# Designing a helical minibinder against a YigZ family protein

This site asks a binder to cover small, nonpolar residues and exposed backbone while accommodating the lysine and arginine side chains around them. The target is a YigZ family protein from Gammaproteobacteria, and the sequence may represent one domain of it.

Target sequence: MFLEPVDTVCEEIEIKKSKFISWAKKVLSRQDAMDFVLELRAQYPDARHVCWGYLIGDPNNSTNSGCNDDGEPSGTAGKPILSQINYSNIGNVVVVTVRYFGGIRLGAGGLVRAYRESAQKALQALKTEEYTPLIDVTLLCSFNEENHLRRLVESLSGQITDAQYKTEVALTVKLPEKSKIKLTQSLAGFSVEVIFKDRTTS

Starting binder, 75 residues: MSLKEKKKLYKKAKKIAKKMLKIVKKAIKEADKAKKKHDSDEIDLILYLLEMIILNLEEIIGKNENKIEEIEKAL

Here is the predicted structure of the unmutated complex.
Amino acid sequence: MFLEPVDTVCEEIEIKKSKFISWAKKVLSRQDAMDFVLELRAQYPDARHVCWGYLIGDPNNSTNSGCNDDGEPSGTAGKPILSQINYSNIGNVVVVTVRYFGGIRLGAGGLVRAYRESAQKALQALKTEEYTPLIDVTLLCSFNEENHLRRLVESLSGQITDAQYKTEVALTVKLPEKSKIKLTQSLAGFSVEVIFKDRTTS
Amino acid sequence: MSLKEKKKLYKKAKKIAKKMLKIVKKAIKEADKAKKKHDSDEIDLILYLLEMIILNLEEIIGKNENKIEEIEKAL
């Protein structure tokens, strides 16, 4: 599948006296990424360039990504940053690179190289885990079936988030999407109603 | 095309891209030398283009590695 961040990191490199400070953070939307960019602009108020790239979802199949050069020459900062995200196979991530000019011009090629290297360093330091999409499932069962269903859900790496007790038991479950078929197959011999709700995306 | 045939294709594409990466890195070394001697807009444009090729080659290598891993898990 793909990897997603579990922490936030900051790495710094220096090239021809220019300082490049790259932050990498988990984000779940473009708005989350932009909020982080604004936070870093406030943290580095004297920086001339706060450049960024973000990608939401699977890097191999994402339609939600973007980048920005923030006053650097077109294509020299945002694109190198976003390219390193794609290369790393990390999704649900923003990389923001803050640059302080050091007095020595790098040229367009030098800028591409510097932003690539700075983003790469942050992404290499970033701790990640395999992305696990969850779906919502409601299980309607009799009282004498409840303990079996709780054990089954746990064996499929699911989590019971609510239980309602009326004329029957209604279990609300967050389940790994990959376990959907196995859950259905395991319940084939039981009088249990299974209601799947697809994961909401924004 | 079978999963084994797809895997073979992705490995071949990755190998070619890695060979290209070596050639481009050598060209960058030569362009860096030339820029150090005579900083010109022409050499700077060449460096920009070479660095953009690096970005594209790395993306190709990464995507093919991911496809190979997915096939290996399925087999």
């Amino acid at each position: 599948m793909f990897l997603e961040p579990v922490d936030t990191v900051c790495e710094e490199i220096e090239i021809k006296k220019s300082k490049f400070i790259s932050w990498a953070k988990k984000v779940l939307s473009r708005q989350d990424a932009m909020d982080f960019v604004l936070e870093l602009r406030a943290q580095y108020p004297d920086a001339r360039h706060v450049c960024w790239g973000y990608l939401i979802g699977d890097p191999n199949n994402s339609t939600n990504s973007g980048c920005n050069d923030d006053g650097e020459p077109s294509g020299t900062a945002g694109k190198p940053i976003l390219s390193q995200i794609n290369y790393s196979n990390i999704g649900n991530v923003v990389v923001v690179t803050v640059r302080y000019f050091g007095g020595i011009r790098l040229g367009a090629g030098g800028l591409v190289r510097a932003y690539r290297e700075s983003a790469q360093k942050a992404l290499q330091a970033l701790k990640t885990e395999e992305y696990t999409p969850l779906i919502d499932v409601t299980l309607l069962c009799s009282f004498n079936e409840e303990n079996h269903l709780r054990r089954l859900v746990e064996s499929l790496s699911g989590q019971i988030t609510d239980a309602q007790y009326k004329t029957e038991v209604a279990l609300t479950v967050k389940l790994p999407e990959k376990s959907k078929i196995k859950l259905t197959q395991s319940l084939a011999g039981f009088s249990v109603e299974v209601i799947f709700k697809d994961r909401t995306t924004s | 095309m079978s999963l084994k045939e797809k895997k073979k294709l992705y490995k071949k594409a990755k190998k070619i891209a890695k060979k290209m990466l070596k050639i481009v890195k050598k060209a960058i070394k030569e362009a860096d030398k030339a820029k150090k001697k005579h900083d010109s807009d022409e050499i700077d444009l060449i460096l920009y283009l070479l660095e953009m090729i690096i970005l594209n080659l790395e993306e190709i290598i990464g995507k093919n590695e991911n496809k190979i891993e997915e096939i290996e898990k399925a087999l």

The starting binder docks mainly through its second helix. Its Tyr48, Met52 and Leu55 gather around target Val112, while its Asp32, Glu51 and Glu58 pair with target arginines. All structures and binding outcomes here are computational estimates, and none has been measured. Each mutant is built on and compared with the baseline, the best design up to that point.

## M52W/N66V

M52W/N66V is predicted to destabilize the complex, so the baseline stands. Binder Met52 lies against target Lys79 and Val112, whereas the larger tryptophan reaches Gly75 and keeps Lys79 but leaves Val112. Binder Val66 still touches target Asn89 but cannot make the asparagine's hydrogen bond. Either loss could contribute.

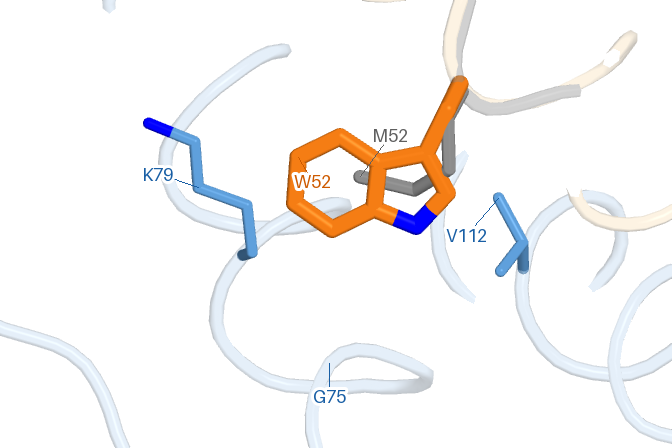
M52W beside target Gly75, Lys79 and Val112, with the old side chain gray, the new one orange and target residues blue. In every panel, a dashed line is a polar contact in that particular model; only those that persist from model to model count as bonds in the text.

## L47F/M52I/K63R

The predicted effect of L47F/M52I/K63R is strongly negative, and the mutant is dropped. It has no reliable docked structure, so only the old contacts can be read. Binder Leu47 grazes target Gly109 and Arg113, and binder Lys63 grazes Asn60. A rigid ring at 47 or a branched side chain at 52, over target Val112, may fit poorly, but the cause is unresolved.

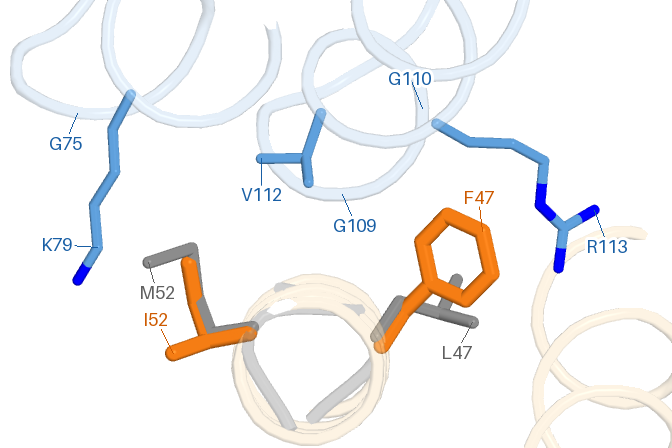
L47F and M52I near target Lys79, Gly109, Val112 and Arg113.

## E59V/G62S

E59V/G62S is predicted to stabilize the complex and becomes the baseline. Binder Val59 gives up the glutamate's hydrogen bond to target Ser83 but stays against Ser83 and Asn86. Where glycine hardly reached target Tyr87, binder Ser62 rests on it and hydrogen-bonds to its backbone.

Binder Lys63 also gains hydrogen bonds to target Asn60 and the Pro59 backbone. Together these changes seem to outweigh the loss of binder Ile54's packing on Arg116 and binder Lys73's salt bridge to Glu130.

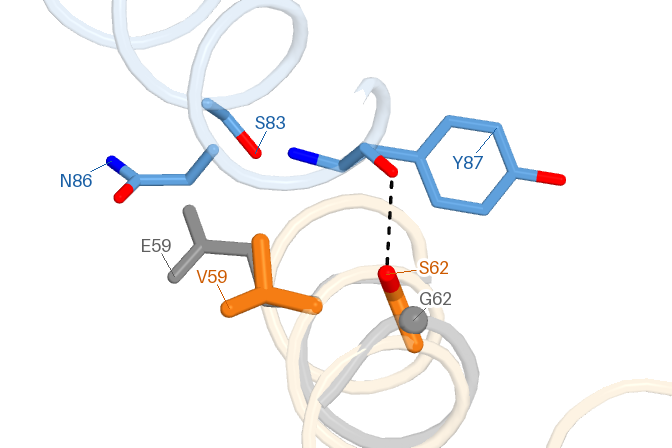
E59V and G62S with target Ser83, Asn86 and Tyr87.

## M20A/S40T/D44E/S62G

For M20A/S40T/D44E/S62G the predicted effect is negative, and none of it is kept. Binder positions 20 and 40 have no lasting target contact. Glu44 hydrogen-bonds to the target's Ala108 backbone, replacing the aspartate's packing on Gly107.

Returning binder position 62 to glycine removes the hydrogen bond to target Tyr87. The bonds from binder Lys63 to Asn60 and from the Leu55 backbone to Ser83 also disappear, although Ile54 regains Arg116. This fits a useful role for Ser62 without isolating it.

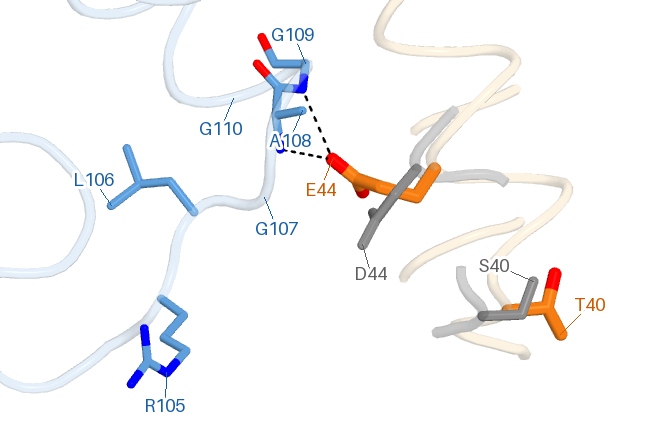
D44E and S40T with the target stretch from Arg105 to Gly110.

## M52W/N56D/N66V

M52W/N56D/N66V leaves predicted stability about the same, and the baseline is unchanged. This time binder Trp52 keeps target Val112 and Lys79 while packing on Gly75 and hydrogen-bonding to its backbone. Asp56, one helical turn away, forms a salt bridge with Lys79 where asparagine had no regular partner.

Binder Tyr48 gains a bond to the target's Ser74 backbone, but Val66 loses the bond to Asn89 and Glu58 loses its bond to Gln84. Gains and losses may cancel.

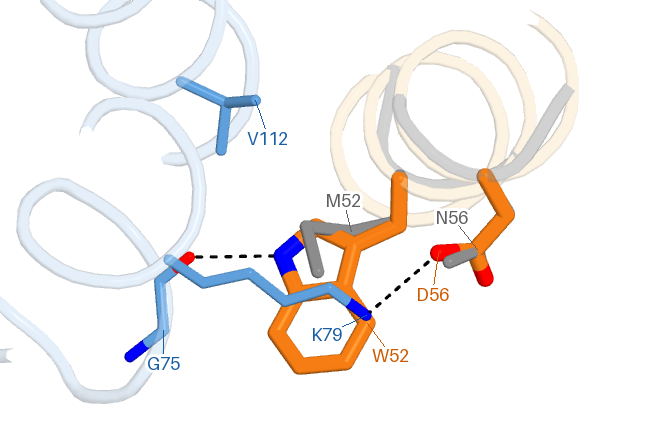
M52W and N56D with target Gly75, Lys79 and Val112.

## K12S/Y48F/N66V

The predicted effect of K12S/Y48F/N66V is positive, and all three mutations enter the baseline. Binder Phe48 covers target Thr76, Ala108 and Val112 just as tyrosine did, so the hydroxyl appears dispensable on this largely nonpolar patch. Removing it may lower the cost of shedding water.

Binder Ser12 makes no persistent target contact, Val66 only brushes Asn60 and Asn89, and Glu58 loses its bond to Gln84. The contacts alone do not explain the gain.

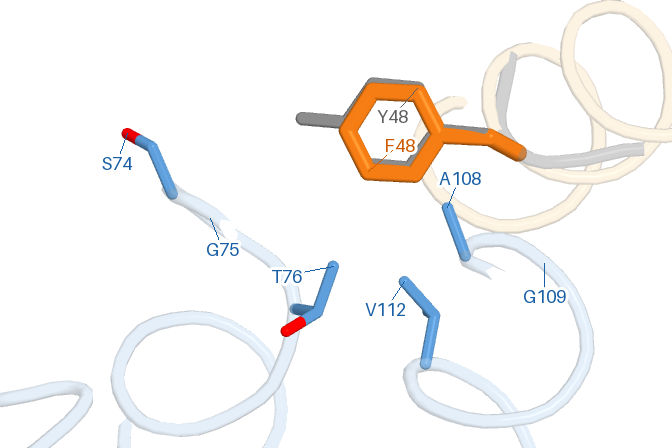
Y48F with target Thr76, Ala108 and Val112.

## L47M/V59T

L47M/V59T is predicted to destabilize the complex severely and is set aside. Binder Met47 skims target Gly109 and Arg113 much as leucine does. The visible change is at binder position 59, where valine packs on target Ser83 and Asn86 but threonine only brushes Ser83. Exchanging a methyl for a hydroxyl may loosen this packing, though a cost from L47M cannot be excluded.

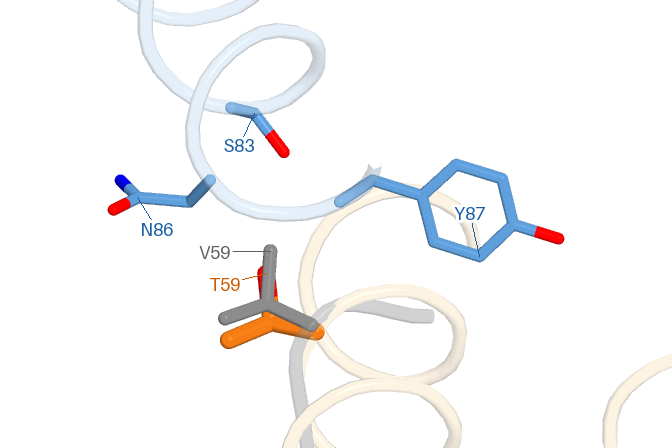
V59T with target Ser83, Asn86 and Tyr87.

## I23V/D32K/F48D/L55D

With I23V/D32K/F48D/L55D, the predicted effect is sharply negative and the baseline stays. No dependable binding mode emerges. Binder Phe48 and Leu55 normally flank target Val112, and aspartates there would put charge against nonpolar surface. D32K turns the binder's salt-bridge partner for target Arg113 into a like charge. Any of these could be damaging, while binder Ile23 has no stable target contact to lose.

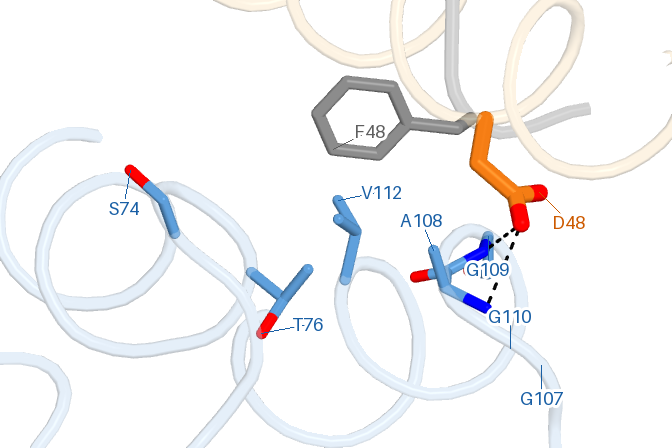
F48D with target Thr76, Ala108, Gly109 and Val112.

## E51W/M52W

The predicted effect of E51W/M52W is roughly neutral, so the pair is not adopted. Binder Trp51 sacrifices the glutamate's salt bridge to target Arg113 but spreads over Gly109, Val112, Arg113 and Arg116. Aromatic rings generally sit well against arginine, which may compensate.

Binder Trp52 hydrogen-bonds to the target's Gly75 backbone and packs on Gly75 and Lys79, but leaves Val112. Binder Glu58 recovers its bond to Gln84.

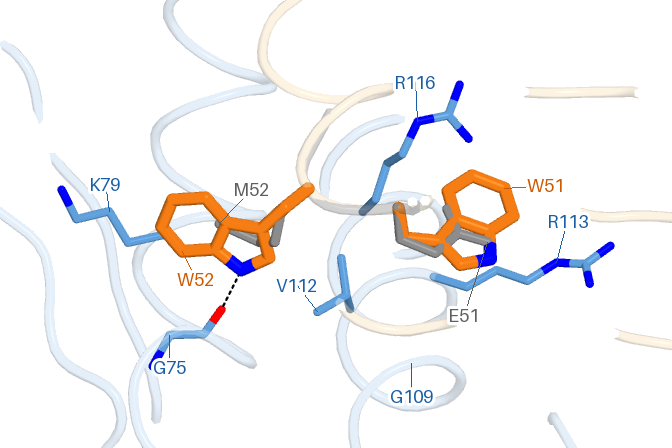
E51W and M52W with target Gly75, Lys79, Val112, Arg113 and Arg116.

## D44P/E51F

D44P/E51F is predicted to destabilize the complex greatly and is discarded. The mutant cannot be placed on the target with confidence. In the baseline, binder Asp44 hydrogen-bonds to the backbone of target Ala108 and Gly109, at the start of a helix, where a carboxylate is a natural partner. Proline cannot do this and may distort the binder's own helix. Phe51 forfeits the Arg113 salt bridge, but the tryptophan mutant tolerated that loss, so suspicion leans toward D44P.

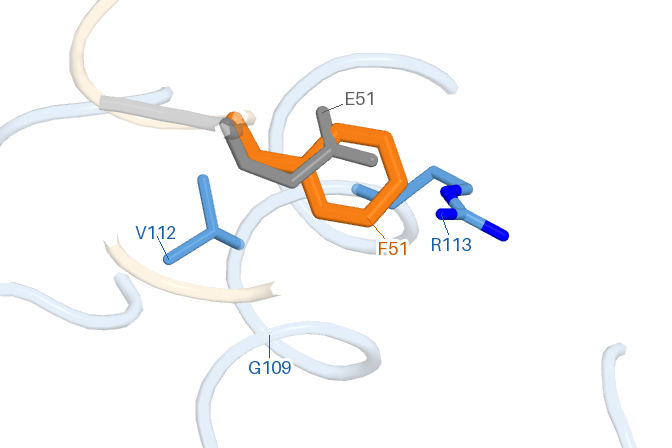
E51F laid onto the earlier design's pose, with target Gly109, Val112 and Arg113.

## L47R/E58R

A large negative effect is predicted for L47R/E58R, which is not carried forward. Its docking is too uncertain to show new contacts. Binder Glu58 normally rests on target Tyr87 and pairs with Arg116, while Leu47 sits near Arg113. Both mutations therefore bring positive charge toward target arginines, and repulsion is a plausible cause.

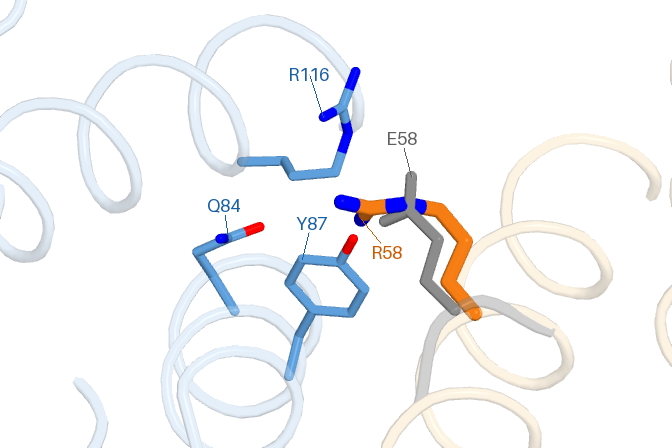
E58R with target Gln84, Tyr87 and Arg116.

## L47Q/M52L/L55F/K63N

L47Q/M52L/L55F/K63N is predicted to destabilize the complex heavily, leaving the baseline in place. No convincing pose is found. Binder Leu55 fits among target Pro80, Ser83, Val112 and Arg116, where phenylalanine may be too bulky. Asn63 may be too short for the lysine's bonds to target Pro59, Asn60 and Asn86, and Leu52 changes the shape presented to Lys79 and Val112. Every mutant that replaces binder Leu47 fares badly, but always alongside other mutations.

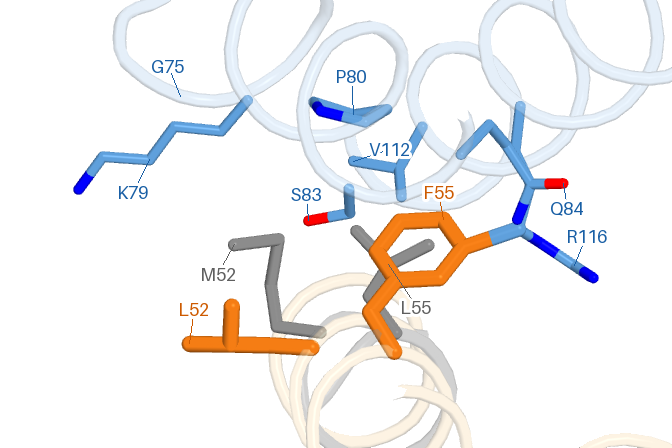
L55F and M52L with target Lys79, Pro80, Ser83, Val112 and Arg116.

## L49N/E51W/M52W/N56D

L49N/E51W/M52W/N56D is predicted to stabilize the complex, and this mutant becomes the baseline. Binder Trp51 trades the Arg113 salt bridge for packing across target Val112, Arg113 and Arg116. Trp52 bonds to the Gly75 backbone and covers Gly75, Lys79 and Val112, while Asp56 pairs with Lys79. Binder Phe48 now also touches Gly75, Leu55 touches Lys79, and Glu58 bonds to Gln84.

The two tryptophans alone were neutral, so the gain depends on adding N56D, L49N or both. Binder Asn49 has no sustained target contact, making Asp56 the likelier contributor. Trp52 keeps Val112 only in mutants carrying Asp56, suggesting that the salt bridge helps seat the ring.

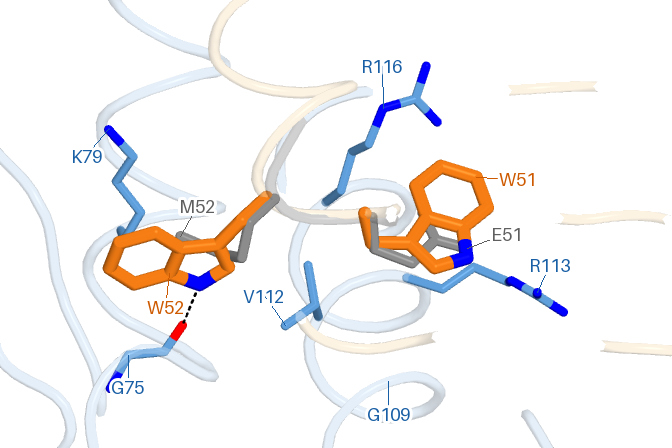
E51W and M52W with target Gly75, Lys79, Val112, Arg113 and Arg116.

## I28Y/D44A/E58K/V59A

The predicted effect of I28Y/D44A/E58K/V59A is strongly negative, so the baseline is retained. No trustworthy complex is modelled. Binder Ala44 cannot make the aspartate's bonds to the target backbone, Lys58 puts a like charge by target Arg116, and Ala59 offers less surface to Ser83 and Asn86. Binder Ile28 has no consistent target contact, though tyrosine could disturb the fold. These costs cannot be separated.

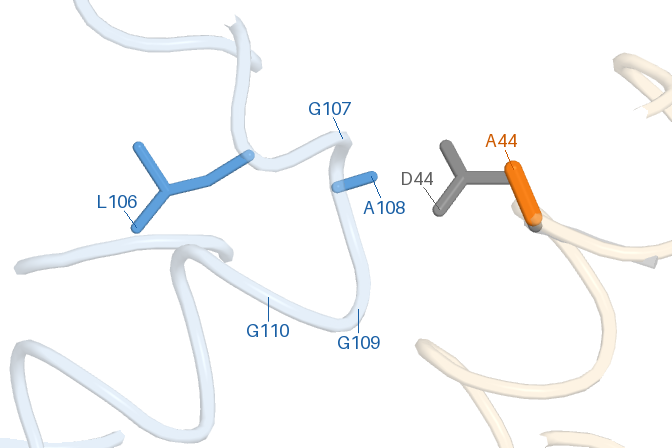
D44A laid onto the earlier design's pose, with the target stretch from Leu106 to Gly110.

## A13N/I53A/I54V

A13N/I53A/I54V makes little difference to predicted stability and is not kept. Binder positions 13 and 53 do not regularly meet the target, and Val54 grazes target Arg116 as isoleucine does. Binder Asp32 loses its salt bridge to Arg113 without an evident penalty.

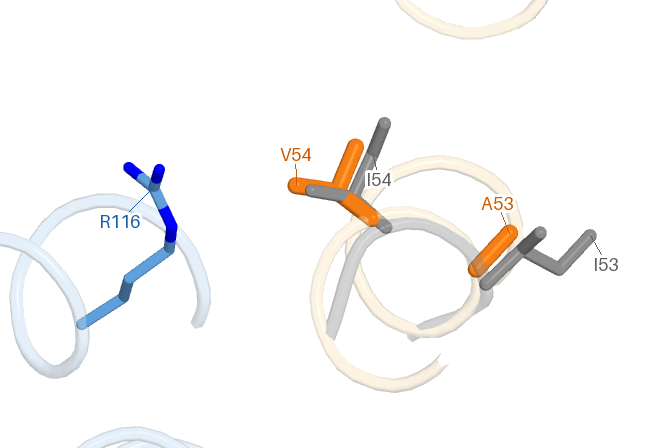
I54V and I53A with target Arg116.

## The resulting design

The best design carries K12S/Y48F/L49N/E51W/M52W/N56D/E59V/G62S/N66V. Its interface is modelled with confidence, and its predicted binding is far better than that of the starting binder.

Final sequence: MSLKEKKKLYKSAKKIAKKMLKIVKKAIKEADKAKKKHDSDEIDLILFNLWWIILDLEVIISKNEVKIEEIEKAL

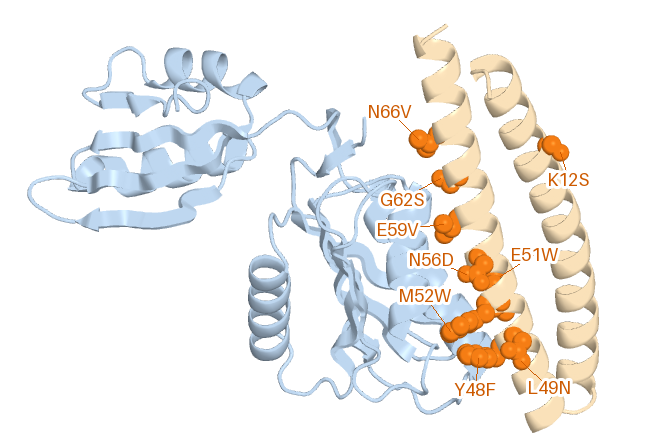
The whole final complex, with the target pale blue, the binder pale orange and side chains that differ from the start as orange spheres.

## What this target wants from a binder

The predictions favor a nonpolar center around target Val112, formed by binder Phe48, Trp51, Trp52 and Leu55. The tryptophans lie against the target's arginines and Lys79, and they bring a predicted gain only in the combination that includes Asp56 and Asn49.

Around that center, the favored binder has Asp44 against the target's Ala108 and Gly109 backbone, Asp56 facing Lys79, and Glu58 facing Arg116. Farther along the helix, it has a compact nonpolar Val59 on target Ser83 and Asn86, a small polar Ser62 at Tyr87, and the long Lys63 reaching Asn60.

The predictions disfavor mutants with positive charge at binder positions 32, 47 or 58, aspartate at 48 and 55, phenylalanine at 55, or threonine or alanine at 59. They also argue for leaving Asp44 and Leu47 alone. Because these mutations were all made in combination, each warning is an inference.